# Antibody Fv design against a DUF6894 domain-containing protein from Devosia

Target sequence: MPTYYFNVRQVNGTTTNETYAAEFADDEAARQEAGVAIAEMGRDTASLVGAMEFEVVVTTMNGHEIARRWARFVADDYR

Starting VH and VL, each numbered sequentially: VH: EVQLQESGPSLVKPSQTLSLTCSVTGDLIAFYEWSWIRKFPGNKLEYMGYISLIGLTGYHPSLKSRISITRDTSKNQYYLQLNSVTTEDTATYYCARNDLEYWGQGTSVTVSS VL: DIVLTQSPATLSVTPGDSVSLSCRASQSISDNLHWYQQKSHESPRLLIKYASELASGIPSRFSGSGSGTDFTLSINSVETEDFGMYFCQQSGTRPYTFGGGTKLEIK

Predicted structure:
């Protein structure tokens, strides 16, 4: 199975940026995983107040970018 | 104030699967990377692997065929599964945030007939 | 994998002595080297991060130095509470690895 690289950037008061390697059957499977990742990160912000930004970039072993998923979540409580 | 606590069996028979749980308070596990480390008799530490904030994993090469790290963000827990254990897997197992600043207190696991 | 070699394996000292512990990496890891203390029946405790940065709450008698492949943890005037195991750990390449440890024991 081909290897894909997932660069994950998270901004929540601080910025984190890490790259993870994983194997998938093909490009479409890797693209779908990036979409799932962004959706799950959004679900997991449900208990937070403030703004969060997430970005997942998927590249092949040859360095070709095949997907980019980006989201910003904002939760404001009003008194 | 981040706290981690390991739980699971203290005795496992050879060829069985070792399953451990790490319960986390003080941080939401969805926003950090989490790891498992073990200490063998003789005070040797082995970094076993991690689970990333997007659920992707990375494992020590010697364990890759038989290790699984998973998580449940709704329970704020992550898990270790080590298949086909032998007596060489006898160790104290630690969960830790992946920057290795916060550790659980450790759980002793013996693999014996 | 990056191999970290710690020396000596055991270091016997009297309280008040000053000591240095060595960690050597099999390839350059820049400053991505961290030091931990582990006492009996306790979890590891972070002492030094990024080769030389003292972790929060750690006494100033601990210090770290080095970069690339050669790293040193120094303890100026060892106290009785300092006896135990010391490990180095690298974060330059995934997965992280630990050194074999140095036991600091009372002479």
């Amino acid at each position: 199975m081909p290897t894909y690289y997932f660069n994950v950037r998270q901004v929540n008061g601080t910025t984190t940026n890490e790259t993870y390697a994983a194997e998938f059957a093909d490009d479409e499977a890797a693209r779908q995983e990036a979409g799932v990742a962004i959706a799950e990160m959004g679900r997991d912000t449900a208990s937070l107040v403030g703004a969060m930004e997430f970005e997942v970039v998927v590249t092949t072993m040859n360095g070709h970018e095949i997907a980019r998923r980006w989201a910003r979540f904002v939760a404001d409580d009003y008194r | 104030e981040v706290q981690l606590q390991e739980s699971g069996p203290s005795l496992v028979k050879p060829s069985q699967t070792l399953s451990l749980t790490c319960s986390v308070t003080g941080d939401l596990i969805a926003f950090y990377e989490w790891s498992w480390i073990r200490k063998f008799p003789g005070n040797k530490l082995e970094y076993m692997g991690y689970i990333s904030l997007i659920g992707l994993t990375g494992y020590h090469p010697s364990l890759k065929s038989r290790i699984s790290i998973t998580r449940d963000t709704s329970k704020n827990q992550y898990y270790l599964q080590l298949n086909s254990v032998t007596t060489e897997d006898t160790a104290t197992y630690y969960c830790a945030r992946n920057d290795l600043e916060y550790w659980g207190q450790g759980t002793s696991v013996t693999v014996s007939s | 994998d990056i191999v970290l070699t710690q020396s000596p394996a055991t270091l016997s000292v009297t309280p008040g002595d000053s000591v240095s512990l060595s960690c050597r990496a099999s390839q350059s890891i820049s400053d991505n080297l961290h030091w931990y203390q582990q006492k009996s029946h306790e979890s590891p405790r972070l002492l030094i991060k990024y080769a030389s940065e003292l972790a929060s709450g750690i006494p100033s008698r601990f210090s770290g130095s080095g970069s690339g492949t050669d790293f040193t943890l120094s303890i100026n005037s060892v106290e009785t509470e300092d006896f135990g195991m010391y490990f180095c750990q690298q974060s330059g390449t995934r997965p992280y690895t630990f050194g074999g440890g140095t036991k600091l024991e009372i002479k």

All structures here were predicted, and every effect on binding is a computational judgment of the modelled interface, not a measurement.

Trial 1. The mutation VH L28->P put a rigid ring in place of a flexible aliphatic side chain in CDR-H1. The starting design had no reliable placement on the target, so the leucine had no known partners. In silico, the variant performed about as well as the parent sequence. Its placement was equally uncertain, and leucine was kept.

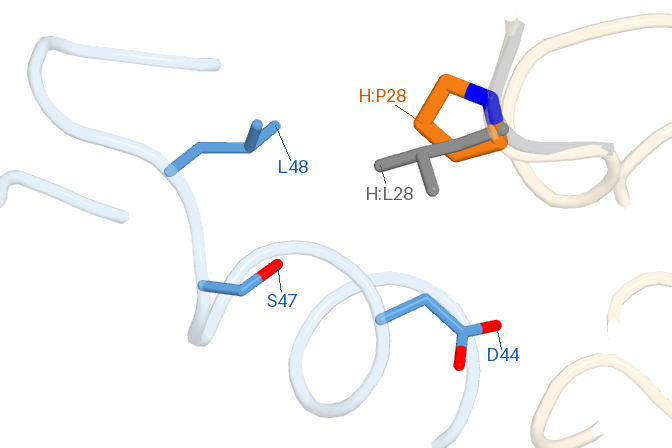
VH L28->P near target D44, S47 and L48, with the old side chain in gray, the new one in orange and target residues in blue. These views use one predicted model apiece and draw its polar contacts as dashes; the text counts only contacts that most of the models share.

Trial 2. Further along CDR-H1, VH F31->W enlarged an aromatic side chain whose contacts were undefined. The variant underperformed the parent sequence in silico and was dropped. Tryptophan needs more room than phenylalanine, but without a dependable model of the complex, crowding remained only a possible cause.

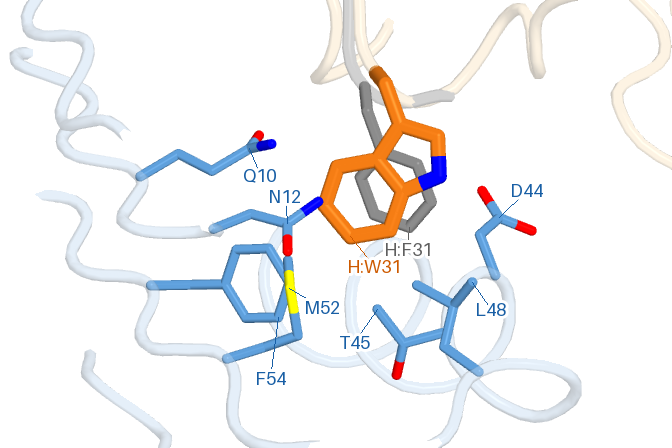
VH F31->W with target Q10, N12, D44, T45, L48, M52 and F54.

Trial 3. VH Y50->E exchanged a CDR-H2 tyrosine, with no established partner, for a carboxylate. The result was a design that underperformed in silico, so tyrosine stayed. The binding geometry was still unresolved, though the loss of a broad aromatic face or the added negative charge could have been responsible.

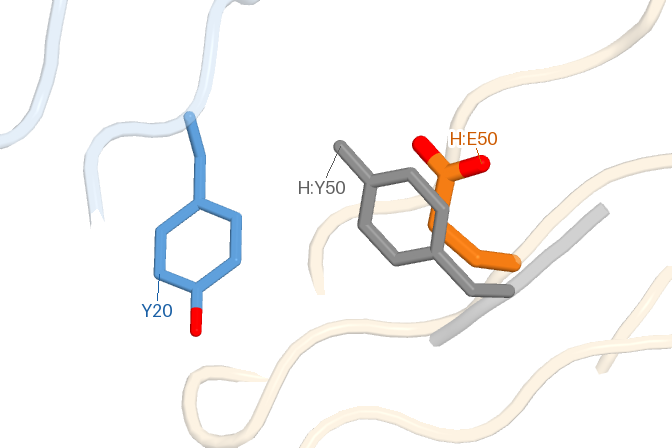
VH Y50->E beside target Y20.

Trial 4. Also in CDR-H2, VH T57->G removed a small polar side chain and gave the backbone more freedom. No target contact could be assigned to the threonine. The two designs came out roughly level in silico, and the parent sequence was retained. The glycine variant was no more firmly positioned on the target.

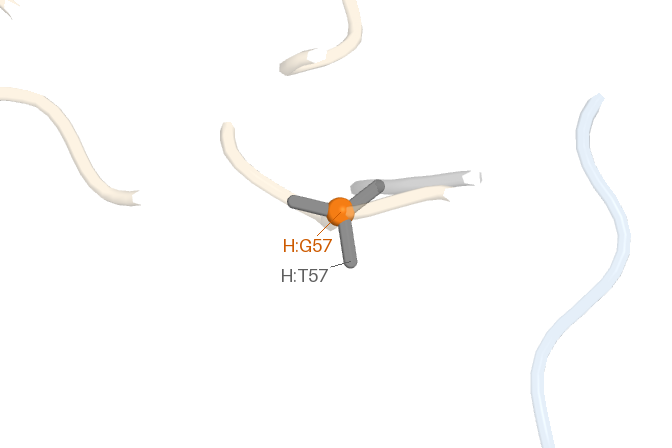
VH T57->G, with no target residue close enough to be drawn.

Trial 5. VH F31->Q replaced the CDR-H1 phenyl ring, its surroundings unknown, with a flexible amide. In silico, glutamine underperformed phenylalanine and was not adopted. No trustworthy contacts emerged, although the result was compatible with a preference for a nonpolar side chain here.

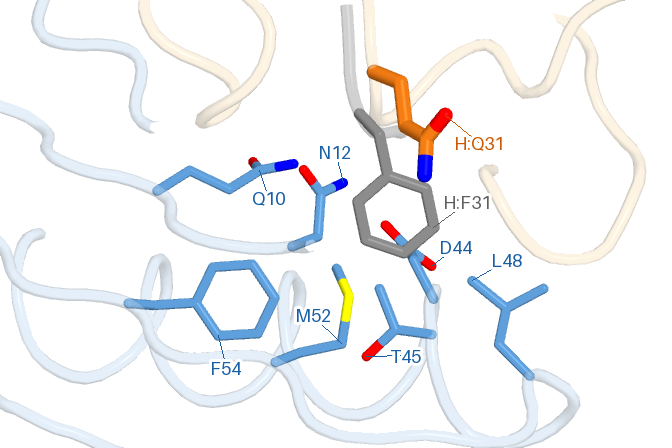
VH F31->Q among target Q10, N12, D44, T45, L48, M52 and F54.

Trial 6. The mutation VH E33->Y traded an acidic CDR-H1 residue of undetermined role for a larger, neutral aromatic one. This design underperformed the parent sequence in silico, and glutamate remained. The complex was too uncertain to show whether the lost charge or the added bulk mattered.

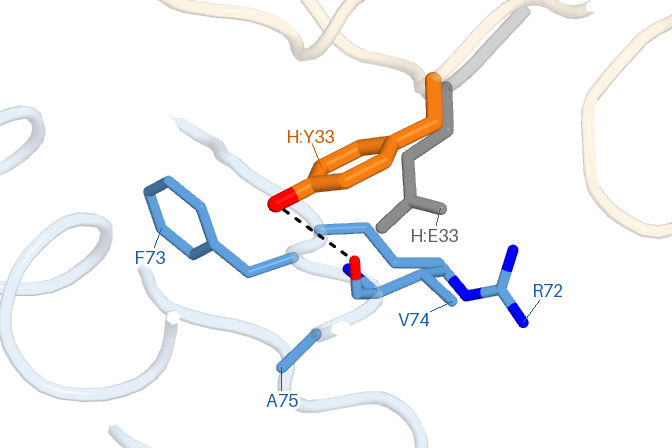
VH E33->Y near target R72, F73, V74 and A75, with the old binder superimposed on the new pose.

Trial 7. In CDR-L3, VL R94->Y substituted a phenol ring for a long, positively charged side chain that had no defined partner. The tyrosine variant underperformed in silico and was set aside. It also lacked a credible docking position, so the value of the positive charge could only be suspected.

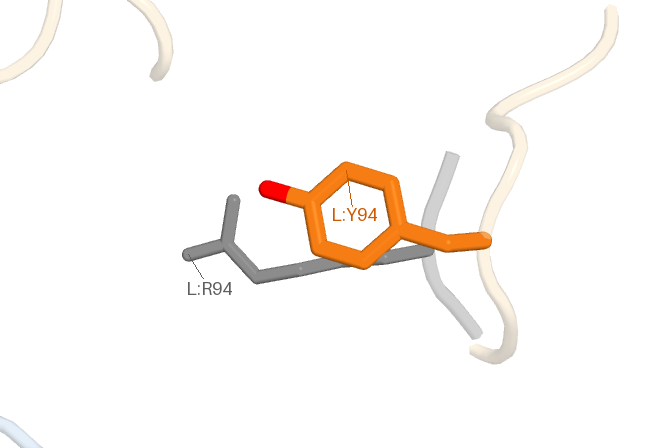
VL R94->Y, with the old binder superimposed on the new pose and no target residue near enough to be drawn.

Trial 8. VH F31->T put a short, branched alcohol in CDR-H1, where the phenylalanine's contacts were still unassigned. Compared with the parent sequence, it underperformed in silico and was discarded. Its own contacts were unresolved, but like glutamine, threonine may have offered too little hydrophobic surface.

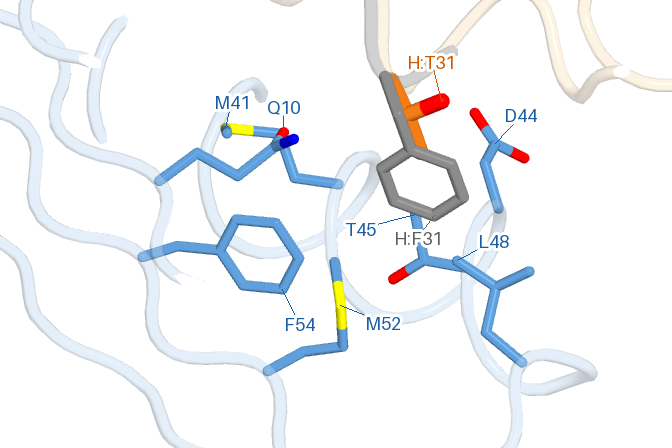
VH F31->T with target Q10, M41, D44, T45, L48, M52 and F54.

Trial 9. VH L56->N made a CDR-H2 side chain polar with little change in size. What the leucine touched could not be determined. Asparagine underperformed in silico, leaving the parent sequence unchanged. No settled interface was available to explain this, though an amide is generally more costly to bury than a hydrocarbon.

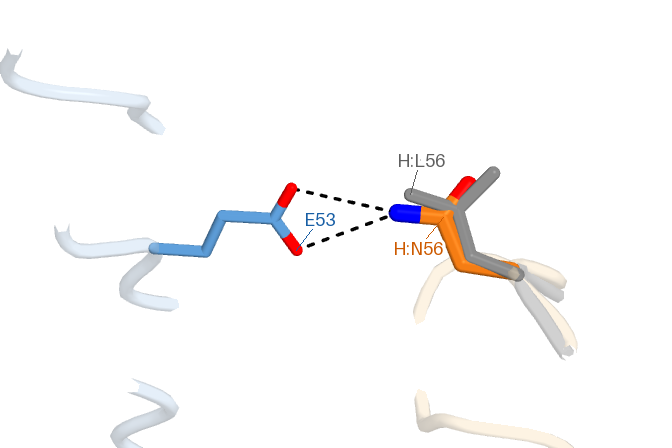
VH L56->N near target E53, with the old binder superimposed on the new pose.

Trial 10. The mutation VH Y50->I replaced the CDR-H2 tyrosine, still without known neighbors on the target, with a branched aliphatic residue. The variant underperformed in silico and was not carried forward. Its orientation remained doubtful. Since neither glutamate nor isoleucine had matched tyrosine, the ring or its hydroxyl may have mattered more than hydrophobicity alone.

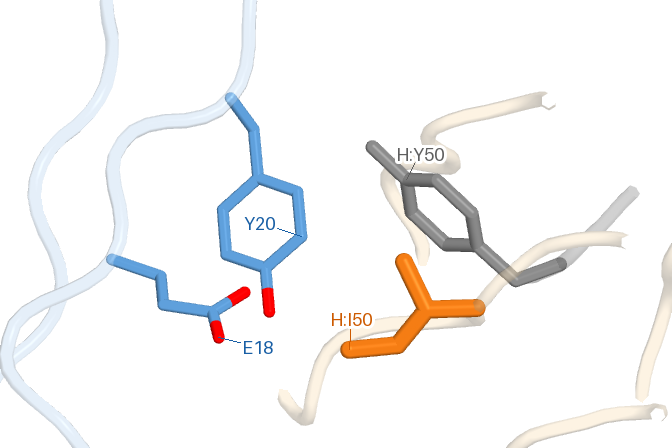
VH Y50->I beside target E18 and Y20.

Trial 11. In CDR-H3, VH N98->K exchanged a short neutral amide, with no assignable contacts, for a long side chain ending in a positive charge. The variant outperformed the parent sequence in silico and took its place. The Fv now had a credible position on the target, with VH K98 forming a salt bridge to target E18 on a β-strand. Lysine probably supplied both the reach and the complementary charge to engage this carboxylate, helping to define one orientation of the binder.

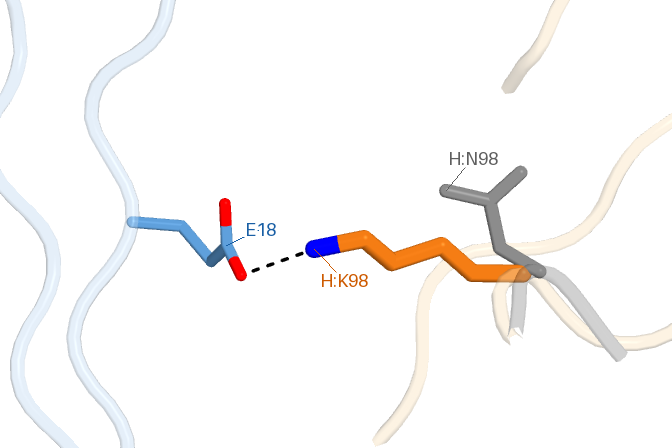
VH N98->K beside target E18.

Trial 12. VH F31->Y added a hydroxyl to the CDR-H1 ring. In the new parent sequence, the phenylalanine made a backbone hydrogen bond to target Q10 and lay against target Q10, D44, T45, L48, M52 and F54, a partly hydrophobic site where helix, loop and strands met. In silico, tyrosine underperformed by a wide margin and was rejected. The complex could no longer be modelled with confidence. The hydroxyl may have been too bulky or too polar for the site, consistent with the earlier results for larger tryptophan and polar glutamine and threonine.

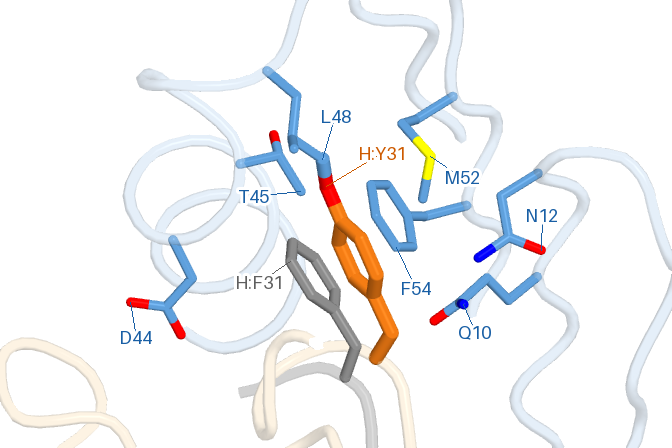
VH F31->Y among target Q10, N12, D44, T45, L48, M52 and F54.

Trial 13. VH L53->P altered a CDR-H2 leucine that touched target V8, Q10 and Y20 on the strands and target M41 on the helix. Proline outperformed leucine in silico, and the variant became the parent sequence. Of the leucine's partners, VH P53 kept only target Y20, and VH F31 also stopped resting against target Q10, although its backbone hydrogen bond survived. The reduced contacts did not explain the gain. Proline restricts backbone rotation, so it may have held the loop in a shape suited to the target.

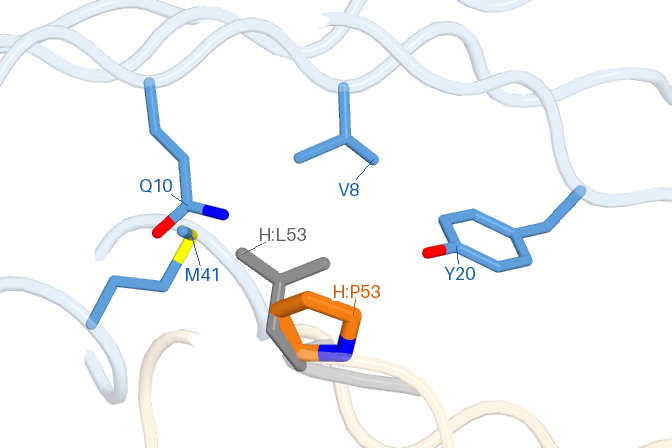
VH L53->P with target V8, Q10, Y20 and M41.

Trial 14. At the same position, VH P53->G removed the ring that lay against target Y20. The variant heavily underperformed the parent sequence in silico, so proline was retained. With glycine, the Fv lost its well-defined placement. The order of proline, then leucine, then glycine followed increasing backbone freedom, suggesting that this loop benefited from restraint as well as from some nonpolar surface facing the target tyrosine.

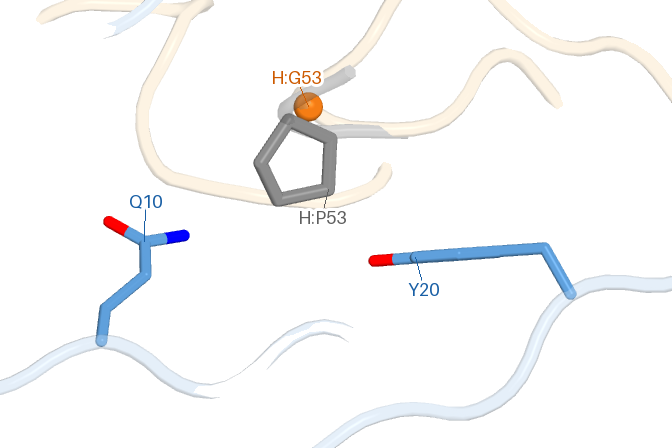
VH P53->G beside target Q10 and Y20.

Trial 15. VH F31->L swapped the CDR-H1 aromatic ring for a smaller aliphatic side chain. The phenylalanine had contacted target D44, T45, L48, M52 and F54 and made a backbone hydrogen bond to target Q10. In silico, the leucine variant far outperformed the parent sequence and replaced it. VH L31 kept the hydrogen bond and touched target T45 and L48, giving up the other neighbors. The likely advantage was fit: leucine was less bulky than phenylalanine, tyrosine or tryptophan, yet fully nonpolar, unlike glutamine or threonine. Those alternatives had been tried in earlier parent sequences, so the comparison was partly indirect.

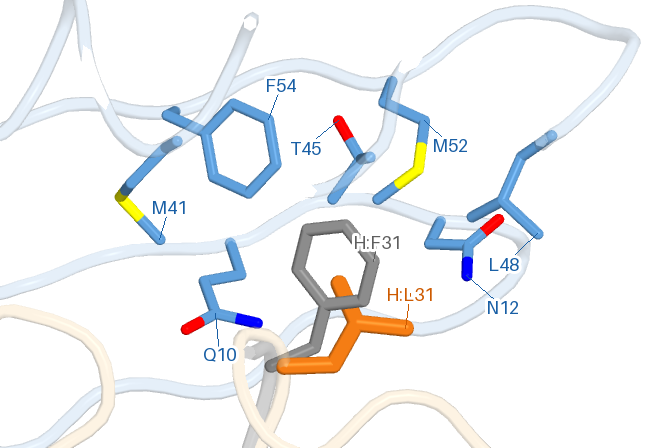
VH F31->L among target Q10, N12, M41, T45, L48, M52 and F54.

Trial 16. The mutation VH A30->T enlarged the neighboring CDR-H1 residue, an alanine that sat against target D44 on the helix. Threonine underperformed sharply in silico, and alanine was kept. VH T30 still touched target D44, so the contacts alone did not account for the loss. A β-branched side chain may have crowded the helix or disturbed the loop, with no new hydrogen bond to compensate.

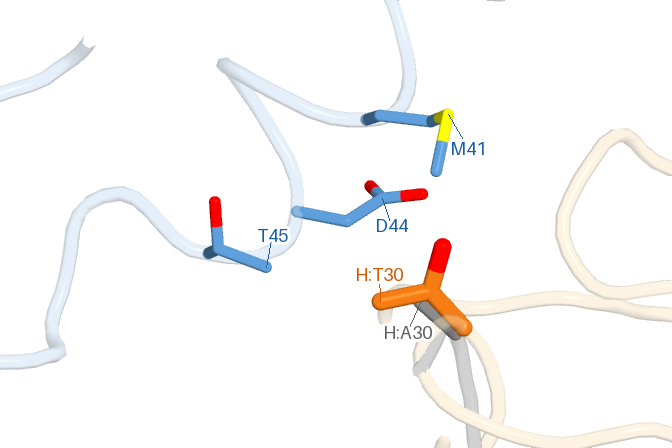
VH A30->T near target M41, D44 and T45.

The best design carried VH N98->K, VH L53->P and VH F31->L. It far outperformed the starting design in silico, and its interface was predicted with moderate confidence.

Final VH and VL: VH: EVQLQESGPSLVKPSQTLSLTCSVTGDLIALYEWSWIRKFPGNKLEYMGYISPIGLTGYHPSLKSRISITRDTSKNQYYLQLNSVTTEDTATYYCARKDLEYWGQGTSVTVSS VL: DIVLTQSPATLSVTPGDSVSLSCRASQSISDNLHWYQQKSHESPRLLIKYASELASGIPSRFSGSGSGTDFTLSINSVETEDFGMYFCQQSGTRPYTFGGGTKLEIK

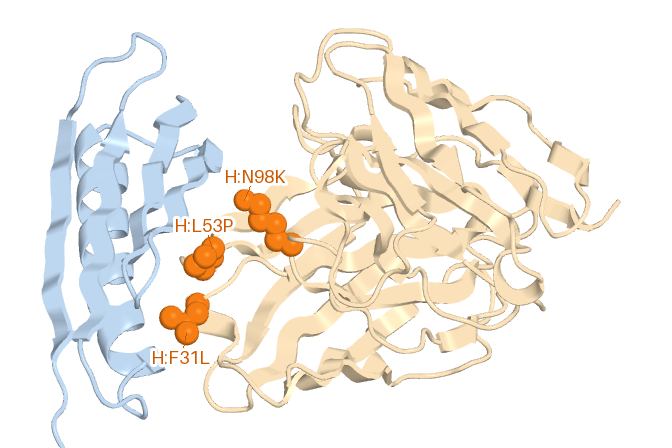
The final complex, with the target in pale blue, the binder in pale orange and the side chains that differ from the start as orange spheres.

Against this target, the predictions favored positive charge facing target E18, which formed salt bridges with both VH K98 and VL R94 in the final model. Nearby, target Y20 was enclosed by VH E33, Y50, S52 and P53, with VH E33 also making a hydrogen bond to it. The preferred residues were glutamate at VH 33, tyrosine at VH 50 and rigid proline at VH 53, which in this model also touched target Q10.

Nonpolar side chains covered the target's hydrophobic surface. VH I54 met target F6, V8, A37 and M41, and VH L56 met target F6 and A22. VH L28 and L31 lay against target T45 and L48, with VH L31 also making the backbone hydrogen bond to target Q10. Target D44 contacted the small VH A30 and formed a hydrogen bond with framework residue VH T73. The roles of VH S52, I54 and T73 rested on the model alone, since none was mutated.

The predictions most strongly disfavored tyrosine at VH 31, glycine at VH 53 and threonine at VH 30. On weaker evidence, gathered before the complex was well defined, they also argued against tryptophan or polar residues at VH 31, asparagine at VH 56, and the replacements tried for VH E33, VH Y50 and VL R94. Overall, they favored complementary charge at target E18, a restrained CDR-H2 beside target Y20 and compact nonpolar side chains against the helix, even where a larger residue touched more of the target.